A surface rich in lysine poses a chemical problem for a binder. Each lysine ends in a positive charge that is comfortable in water, yet carries it on a hydrocarbon stem that can be buried. The site considered here, on the bacterial enzyme 3-hexulose-6-phosphate isomerase, mixes such lysines with leucines, prolines and a histidine across helices and loops.

Target sequence: MKNSILKEIIESIEKIPEETYNDFINEIKSHSRIFVWGLGRSGMVGKAFAMRLRHLGKESFFIGEVCPPIDTNDLLIIVSKTGKPGMLLPPIKAAKKAKACTLCITAEKNHLTQLCKKSFILNIPSSIQFGGCLFEQTVFIFFDEVVERYRKKEGISFMDMEKNHANWE

Starting binder, a helical minibinder of 82 residues: SSSEETAEFLRGEFGELLSEVSTDEHADEIIAAWDNPTPEQLELTDKFLNLMFDIQDNGKGTIEELREVNDALIAAIRAARQ

Structure prediction before any mutation:
Amino acid sequence: MKNSILKEIIESIEKIPEETYNDFINEIKSHSRIFVWGLGRSGMVGKAFAMRLRHLGKESFFIGEVCPPIDTNDLLIIVSKTGKPGMLLPPIKAAKKAKACTLCITAEKNHLTQLCKKSFILNIPSSIQFGGCLFEQTVFIFFDEVVERYRKKEGISFMDMEKNHANWE
Amino acid sequence: SSSEETAEFLRGEFGELLSEVSTDEHADEIIAAWDNPTPEQLELTDKFLNLMFDIQDNGKGTIEELREVNDALIAAIRAARQ
């Protein structure tokens, strides 16, 4: 039934404290260049967010695509449900060496929350869905809400966002 | 796996440093524990990784400090097996 999945999504989103939005938005506001990383479905969600950050006027990149070197004024955002190190480590090392800001969005305390300067743990409730996809659904909607809140706070119109949209899409 | 990808990165990036503070057996134990660490193991792993980053990339920390963390981590892993 669609209501059971939708119900899980609503419950997970409604558990996100207002201060989480405010704190995350402050990190976005503090950096003009933002790098996003994640693997699998978490990476797909992160890449979609990187696109929206560009629409907001940020210089945003998804790691694994053509991007400049990260430097001290930049933000690295890592999206990972479980935060197992593996292929998450090379961008973290690069960011730490550059003294860039590192933050992660995850479902639990893990290696990633210990390695990043700041962590946003979205306490995802029990799910009937396969493969933990409630996390990615929650993060996708969280990111869209962040974009809308940031847009309003900064006085960015839909026309302003359209000017930053790729014109071949 | 995550453990195999972690091992590849660490040996490729920090191989010389790892050889100074750990045996192949110790390194294998550490890597094997990374998927499901206890809270103590998680804390020590973070300390180990950050110290390796600092020594190699930032000129901070010492080999002796890293060896001490390696030994503590091995002890924590072995203690948790029971």

All structures and effects on binding described here come from a prediction model, not from laboratory measurement. Each step alters the working design, the best so far, and is judged against it.

Problem: What happens when the binder receives T6->F in helix 1 and P39->D in helix 3?

Solution: The pair is disfavored by the calculation, and the starting design stays. T6 hydrogen-bonds to the backbone of target G86, which a phenylalanine side chain cannot do, while P39 has no steady partner. The variant cannot be placed reliably on the target, and neither change can be blamed individually.

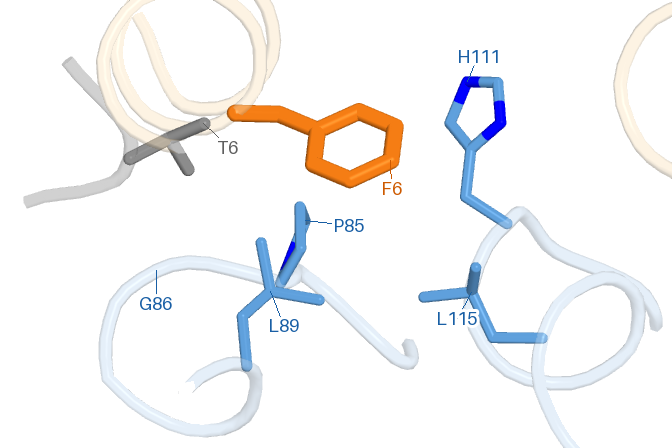
T6->F is shown near target P85, G86, L89, H111 and L115, with the old side chain gray, the new one orange and target residues blue. The close-ups each come from a single predicted structure, whose polar contacts are dashed; the text counts only contacts that most of the models share.

Problem: How does F14->M, in binder helix 1, fare?

Solution: The calculation disfavors it, so F14 remains. The ring lies against target K93, whereas the methionine variant has no dependable binding geometry. A flat, rigid ring may support the lysine better than a flexible chain does.

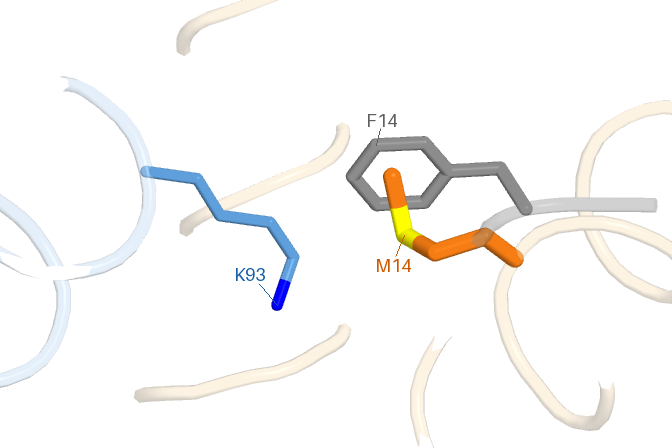
F14->M is shown beside target K93, with the variant overlaid on the earlier pose.

Problem: What follows from combining L42->P and D46->E in binder helix 3?

Solution: This step is disfavored and discarded. L42 rests against target N110 and H111, and D46 against target Q114; the variant's position is uncertain. Proline lacks the backbone NH that a helix needs and is a plausible culprit, but its effect is not separated from that of the longer acid.

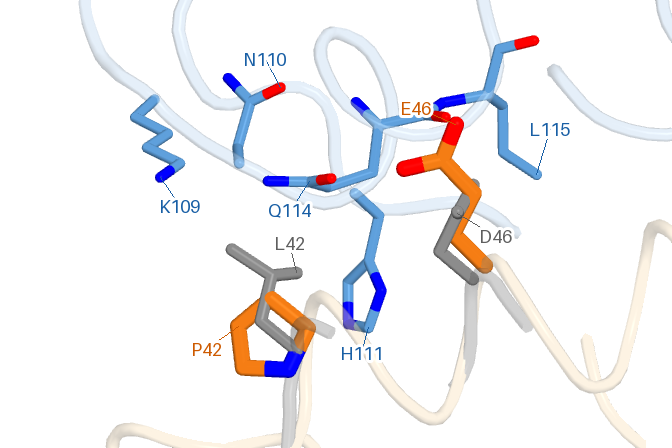
L42->P and D46->E are overlaid on the earlier pose near target K109, N110, H111, Q114 and L115.

Problem: What do P39->D and Q56->E, both in binder helix 3, do together?

Solution: The calculation favors them, and both enter the working design. Where proline had no steady contact, D39 forms a salt bridge with target K109. Q56 only grazed target K93, and E56 has no consistent partner. Elsewhere, binder D35 gains a salt bridge with target K84. Added negative charge plausibly suits this lysine-rich surface, though the credit belongs to the pair.

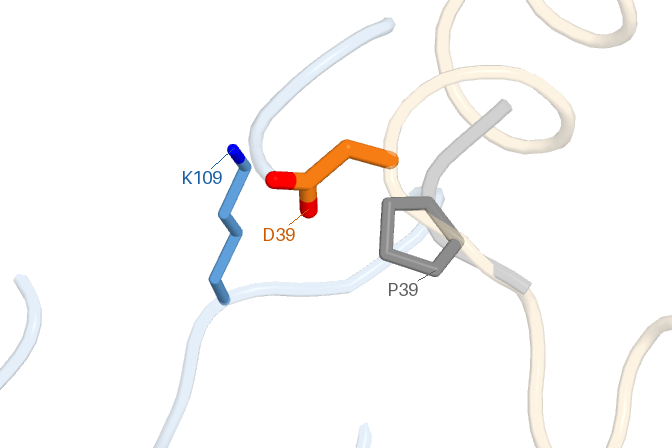
P39->D is shown with target K109.

Problem: With D39 and E56 in place, what is the effect of F14->M?

Solution: It is strongly disfavored and is dropped. Again the ring that meets target K93 is removed, and again the model cannot settle on a placement. The same direction in two backgrounds suggests that hydrophobic character alone is not enough here.

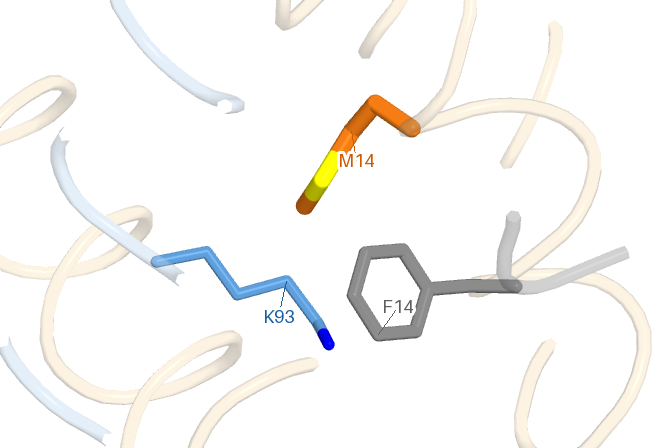
F14->M is superimposed on the earlier pose next to target K93.

Problem: How does the binder respond to L42->Q?

Solution: The calculation comes down heavily against it, and L42 stays. In the working design this leucine nestles among target K109, N110, H111 and Q114; the glutamine variant gives no trustworthy complex. Although these neighbors are polar, their stems and ring faces probably prefer a nonpolar partner to an amide that must shed water.

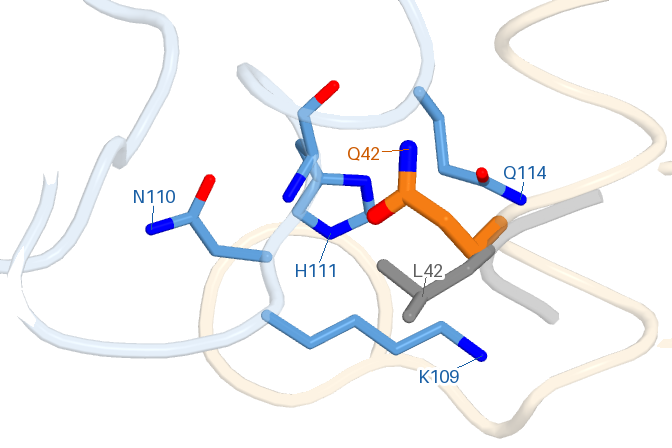
L42->Q is laid over the earlier pose among target K109, N110, H111 and Q114.

Problem: What comes of F9->L in binder helix 1?

Solution: This change is strongly disfavored, so F9 is kept. Its ring covers target L89 and P90, a nonpolar patch on a helix. With leucine, the binder's placement becomes unreliable, perhaps because a smaller, branched side chain cannot span that patch.

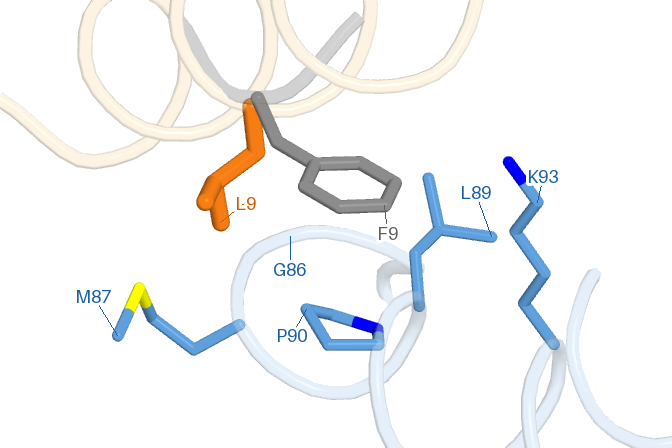
F9->L is shown near target G86, M87, L89, P90 and K93.

Problem: What does S2->Y do at the start of binder helix 1?

Solution: The calculation disfavors tyrosine, and serine remains. S2 sits against target K84, but no firm pose emerges for Y2. A large ring may be hard to accommodate beside this target loop.

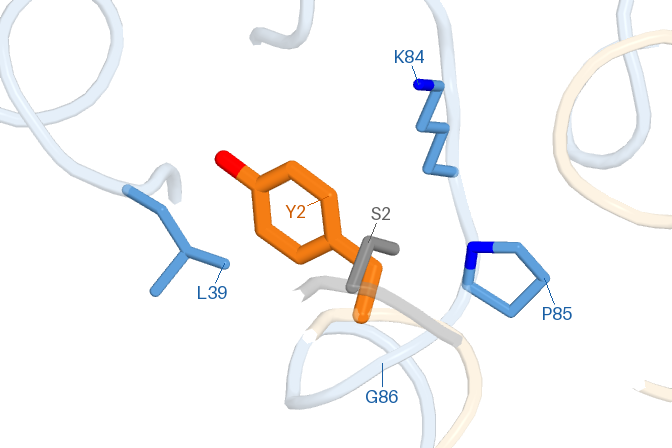
S2->Y is shown near target L39, K84, P85 and G86.

Problem: How do T6->Y and F9->E fare together in the binder?

Solution: They are strongly disfavored, and neither is kept. The step removes both the hydroxyl that bonds to target G86 and the ring over target L89 and P90, leaving the complex poorly defined. A charge on that nonpolar patch is likely costly, in keeping with the earlier sensitivity of F9. Tyrosine's own effect is unknown.

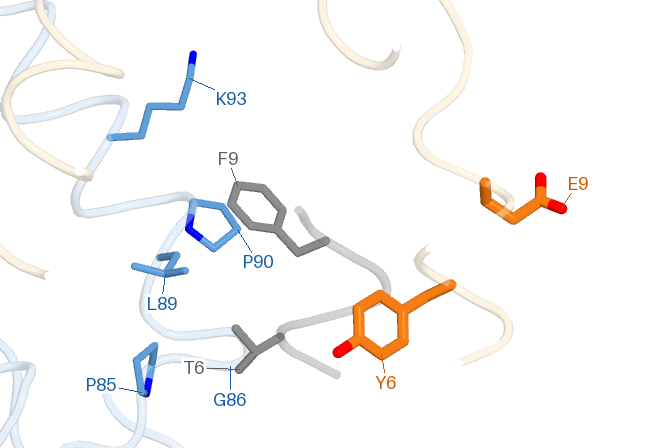
T6->Y and F9->E are overlaid on the earlier pose near target P85, G86, L89, P90 and K93.

Problem: What is the result of reversing a binder charge with D39->K?

Solution: The reversal is disfavored, so D39 stays. Aspartate pairs with target K109, whereas lysine would bring like charges together. Repulsion is a reasonable inference, although the variant's pose is too uncertain to show it.

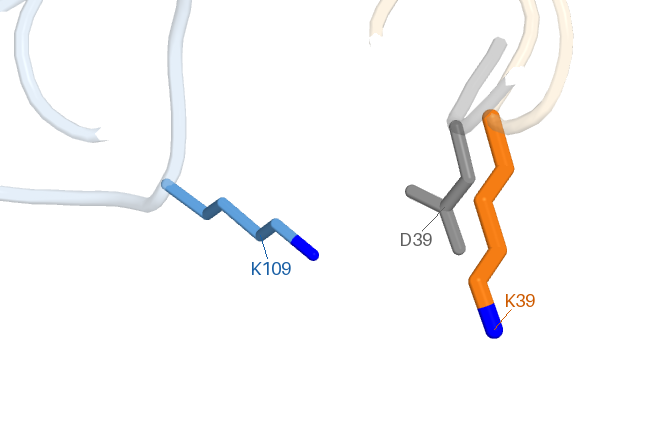
D39->K is shown with target K109.

Problem: What happens with D57->N in binder helix 3?

Solution: Asparagine is strongly disfavored by the calculation and is set aside. D57 forms a salt bridge with target K93 and touches target K97; with N57, no reliable arrangement is found. Since the two side chains are nearly the same shape, the negative charge is probably what matters.

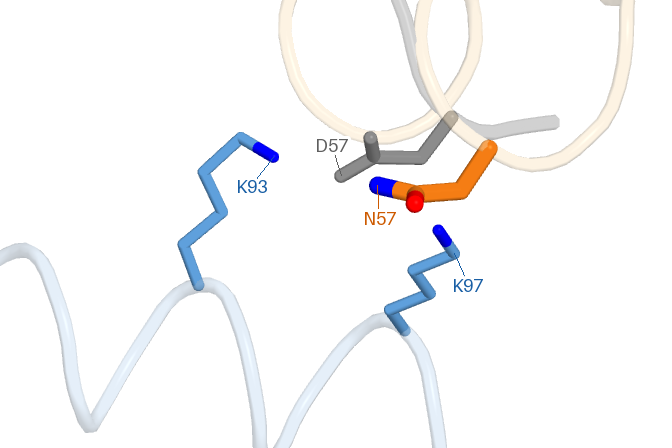
D57->N is superimposed on the earlier pose beside target K93 and K97.

Problem: How does D46->G, within binder helix 3, affect the design?

Solution: The calculation favors it by a wide margin, and G46 joins the working design. Aspartate lay against target Q114, which glycine only brushes. Binder N50 gains a hydrogen bond to the backbone of that glutamine, while the bridge from binder D39 to target K109 disappears. Glycine usually destabilizes helices, but removing the side chain may let this one settle into a better fit.

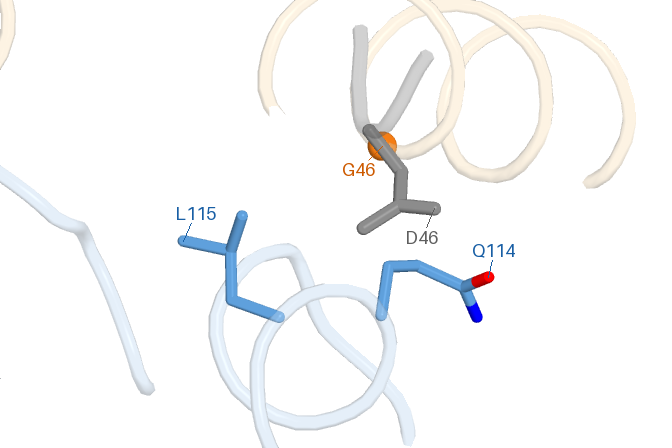
D46->G is shown near target Q114 and L115.

Problem: What does T6->F do on its own in the current working design?

Solution: It is strongly favored and is carried forward. T6 bonded to the backbone of target G86 and touched target L89; F6 gives up the bond and lies against the leucine. Binder E5 now hydrogen-bonds to the backbone of target G86 and M87. Binder W34 gains a bond to the backbone of target K84 and loses contact with target P85.

The ring seems to suit the nonpolar L89 while neighbors take over the hydrogen bonding. This change was part of a disfavored pair in the first step, so its value appears to depend on the surrounding sequence, here including E56 and G46.

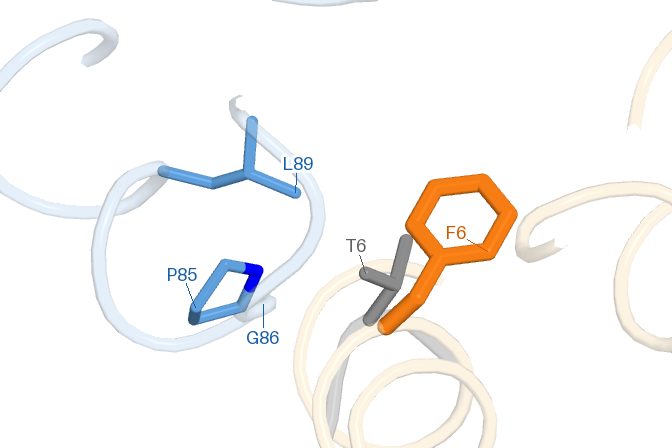
T6->F is shown with target P85, G86 and L89.

Problem: What is the effect of shortening a binder acid with E13->D?

Solution: The calculation is essentially indifferent, and E13 is retained. Glutamate both touches target K93 and forms a salt bridge with it; the shorter aspartate keeps only the touch. This bridge seems dispensable, possibly because binder D57 also pairs with K93.

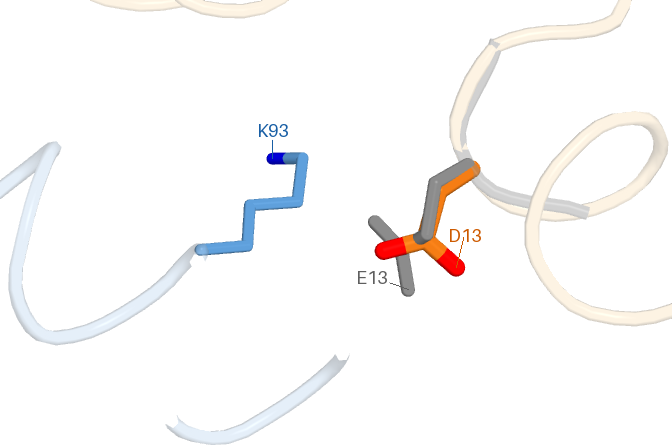
E13->D is shown beside target K93.

Problem: How does N50->E fare in binder helix 3?

Solution: It is disfavored, leaving N50 in place. Asparagine hydrogen-bonds to target K96 and to the backbone of target Q114. Glutamate makes a salt bridge with K96 and touches target L115, but loses the backbone bond. An amide can donate a hydrogen bond and a carboxylate cannot, which may outweigh the new charge pair.

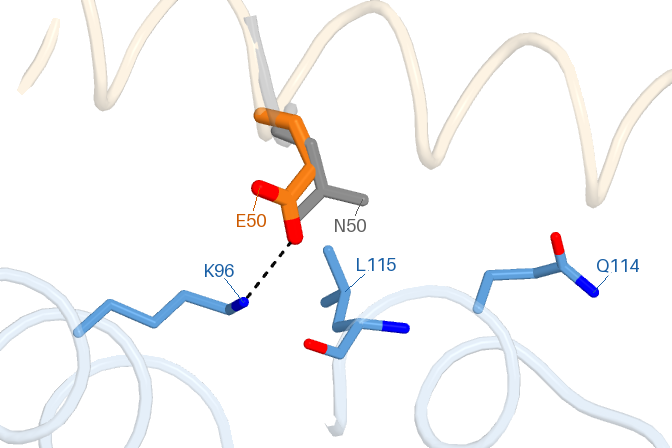
N50->E is shown with target K96, Q114 and L115.

Problem: What follows from S2->W in the binder?

Solution: The calculation strongly disfavors tryptophan, and S2 stays. Serine touches target K84, while the indole also reaches target P85 and H111. Binder E5, however, no longer lies snugly against target G86. As with tyrosine, bulk here may disturb the seating of helix 1, despite the added contact.

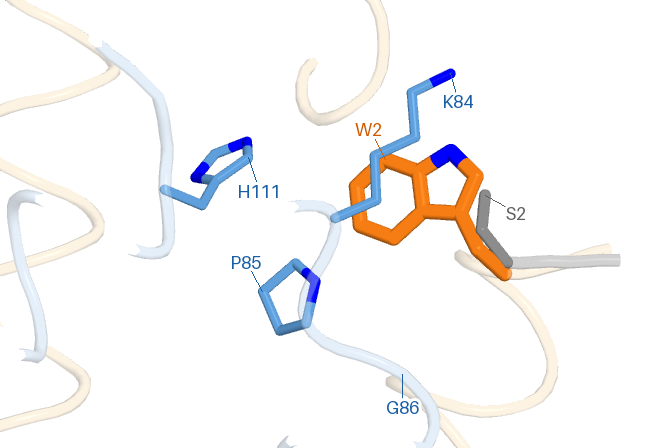
S2->W is shown near target K84, P85, G86 and H111.

Problem: What do E5->A and N50->D do together in the binder?

Solution: The combination is strongly disfavored and is not adopted. A5 still touches target G86, but loses the contact with target M87 and the backbone bonds to both. D50 forms a salt bridge with target K96 and, like E50, lacks the bond to the backbone of target Q114. Binder P37 gains contact with target H111, while binder L42 parts from Q114. Lost backbone bonds could explain the result, but the share of each change is unresolved.

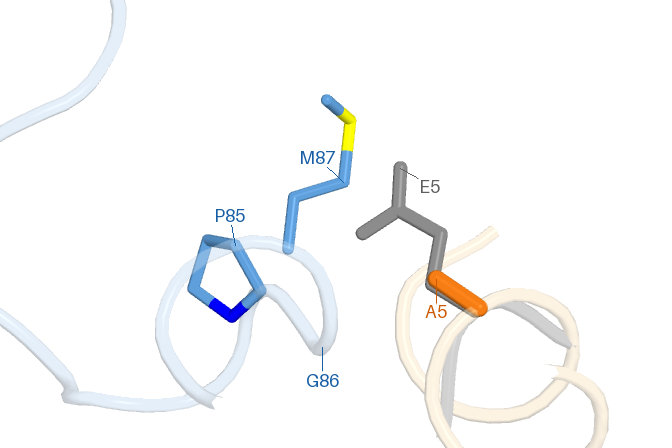
E5->A is shown with target P85, G86 and M87.

The best design overall carries T6->F, P39->D, D46->G and Q56->E. The calculation strongly favors it over the start, and its interface is predicted with confidence.

Final sequence: SSSEEFAEFLRGEFGELLSEVSTDEHADEIIAAWDNPTDEQLELTGKFLNLMFDIEDNGKGTIEELREVNDALIAAIRAARQ

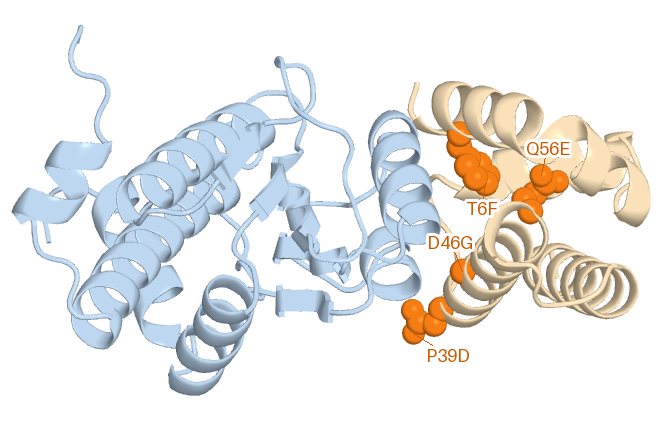
The final complex is shown with the target pale blue, the binder pale orange and side chains that differ from the start as orange spheres.

The predictions favor a nonpolar core, with binder F6 and F9 on target L89, F9 also on P90, and F14 against K93. They also favor binder L42 among target K109, N110, H111 and Q114. Binder W34, T45, L49 and F53 contribute modelled contacts too, but were never varied.

Around this core, the predictions favor an acid at binder position 57 for target K93, while the length of the acid at 13 matters little. Binder N50 and E5 supply hydrogen bonds to the target backbone, although E5 was never changed alone. Small residues are preferred at binder positions 2 and 46. D39 and E56 were favored as a pair, yet neither holds a steady contact in the final model.

The binder changes to avoid, on these predictions, are large rings at 2, replacement of the rings at 9 and 14, glutamine at 42, lysine at 39 and loss of the charge at 57. Trading the backbone bond at 50 for a salt bridge is also disfavored: even on a lysine-rich target, an acid needs the right place.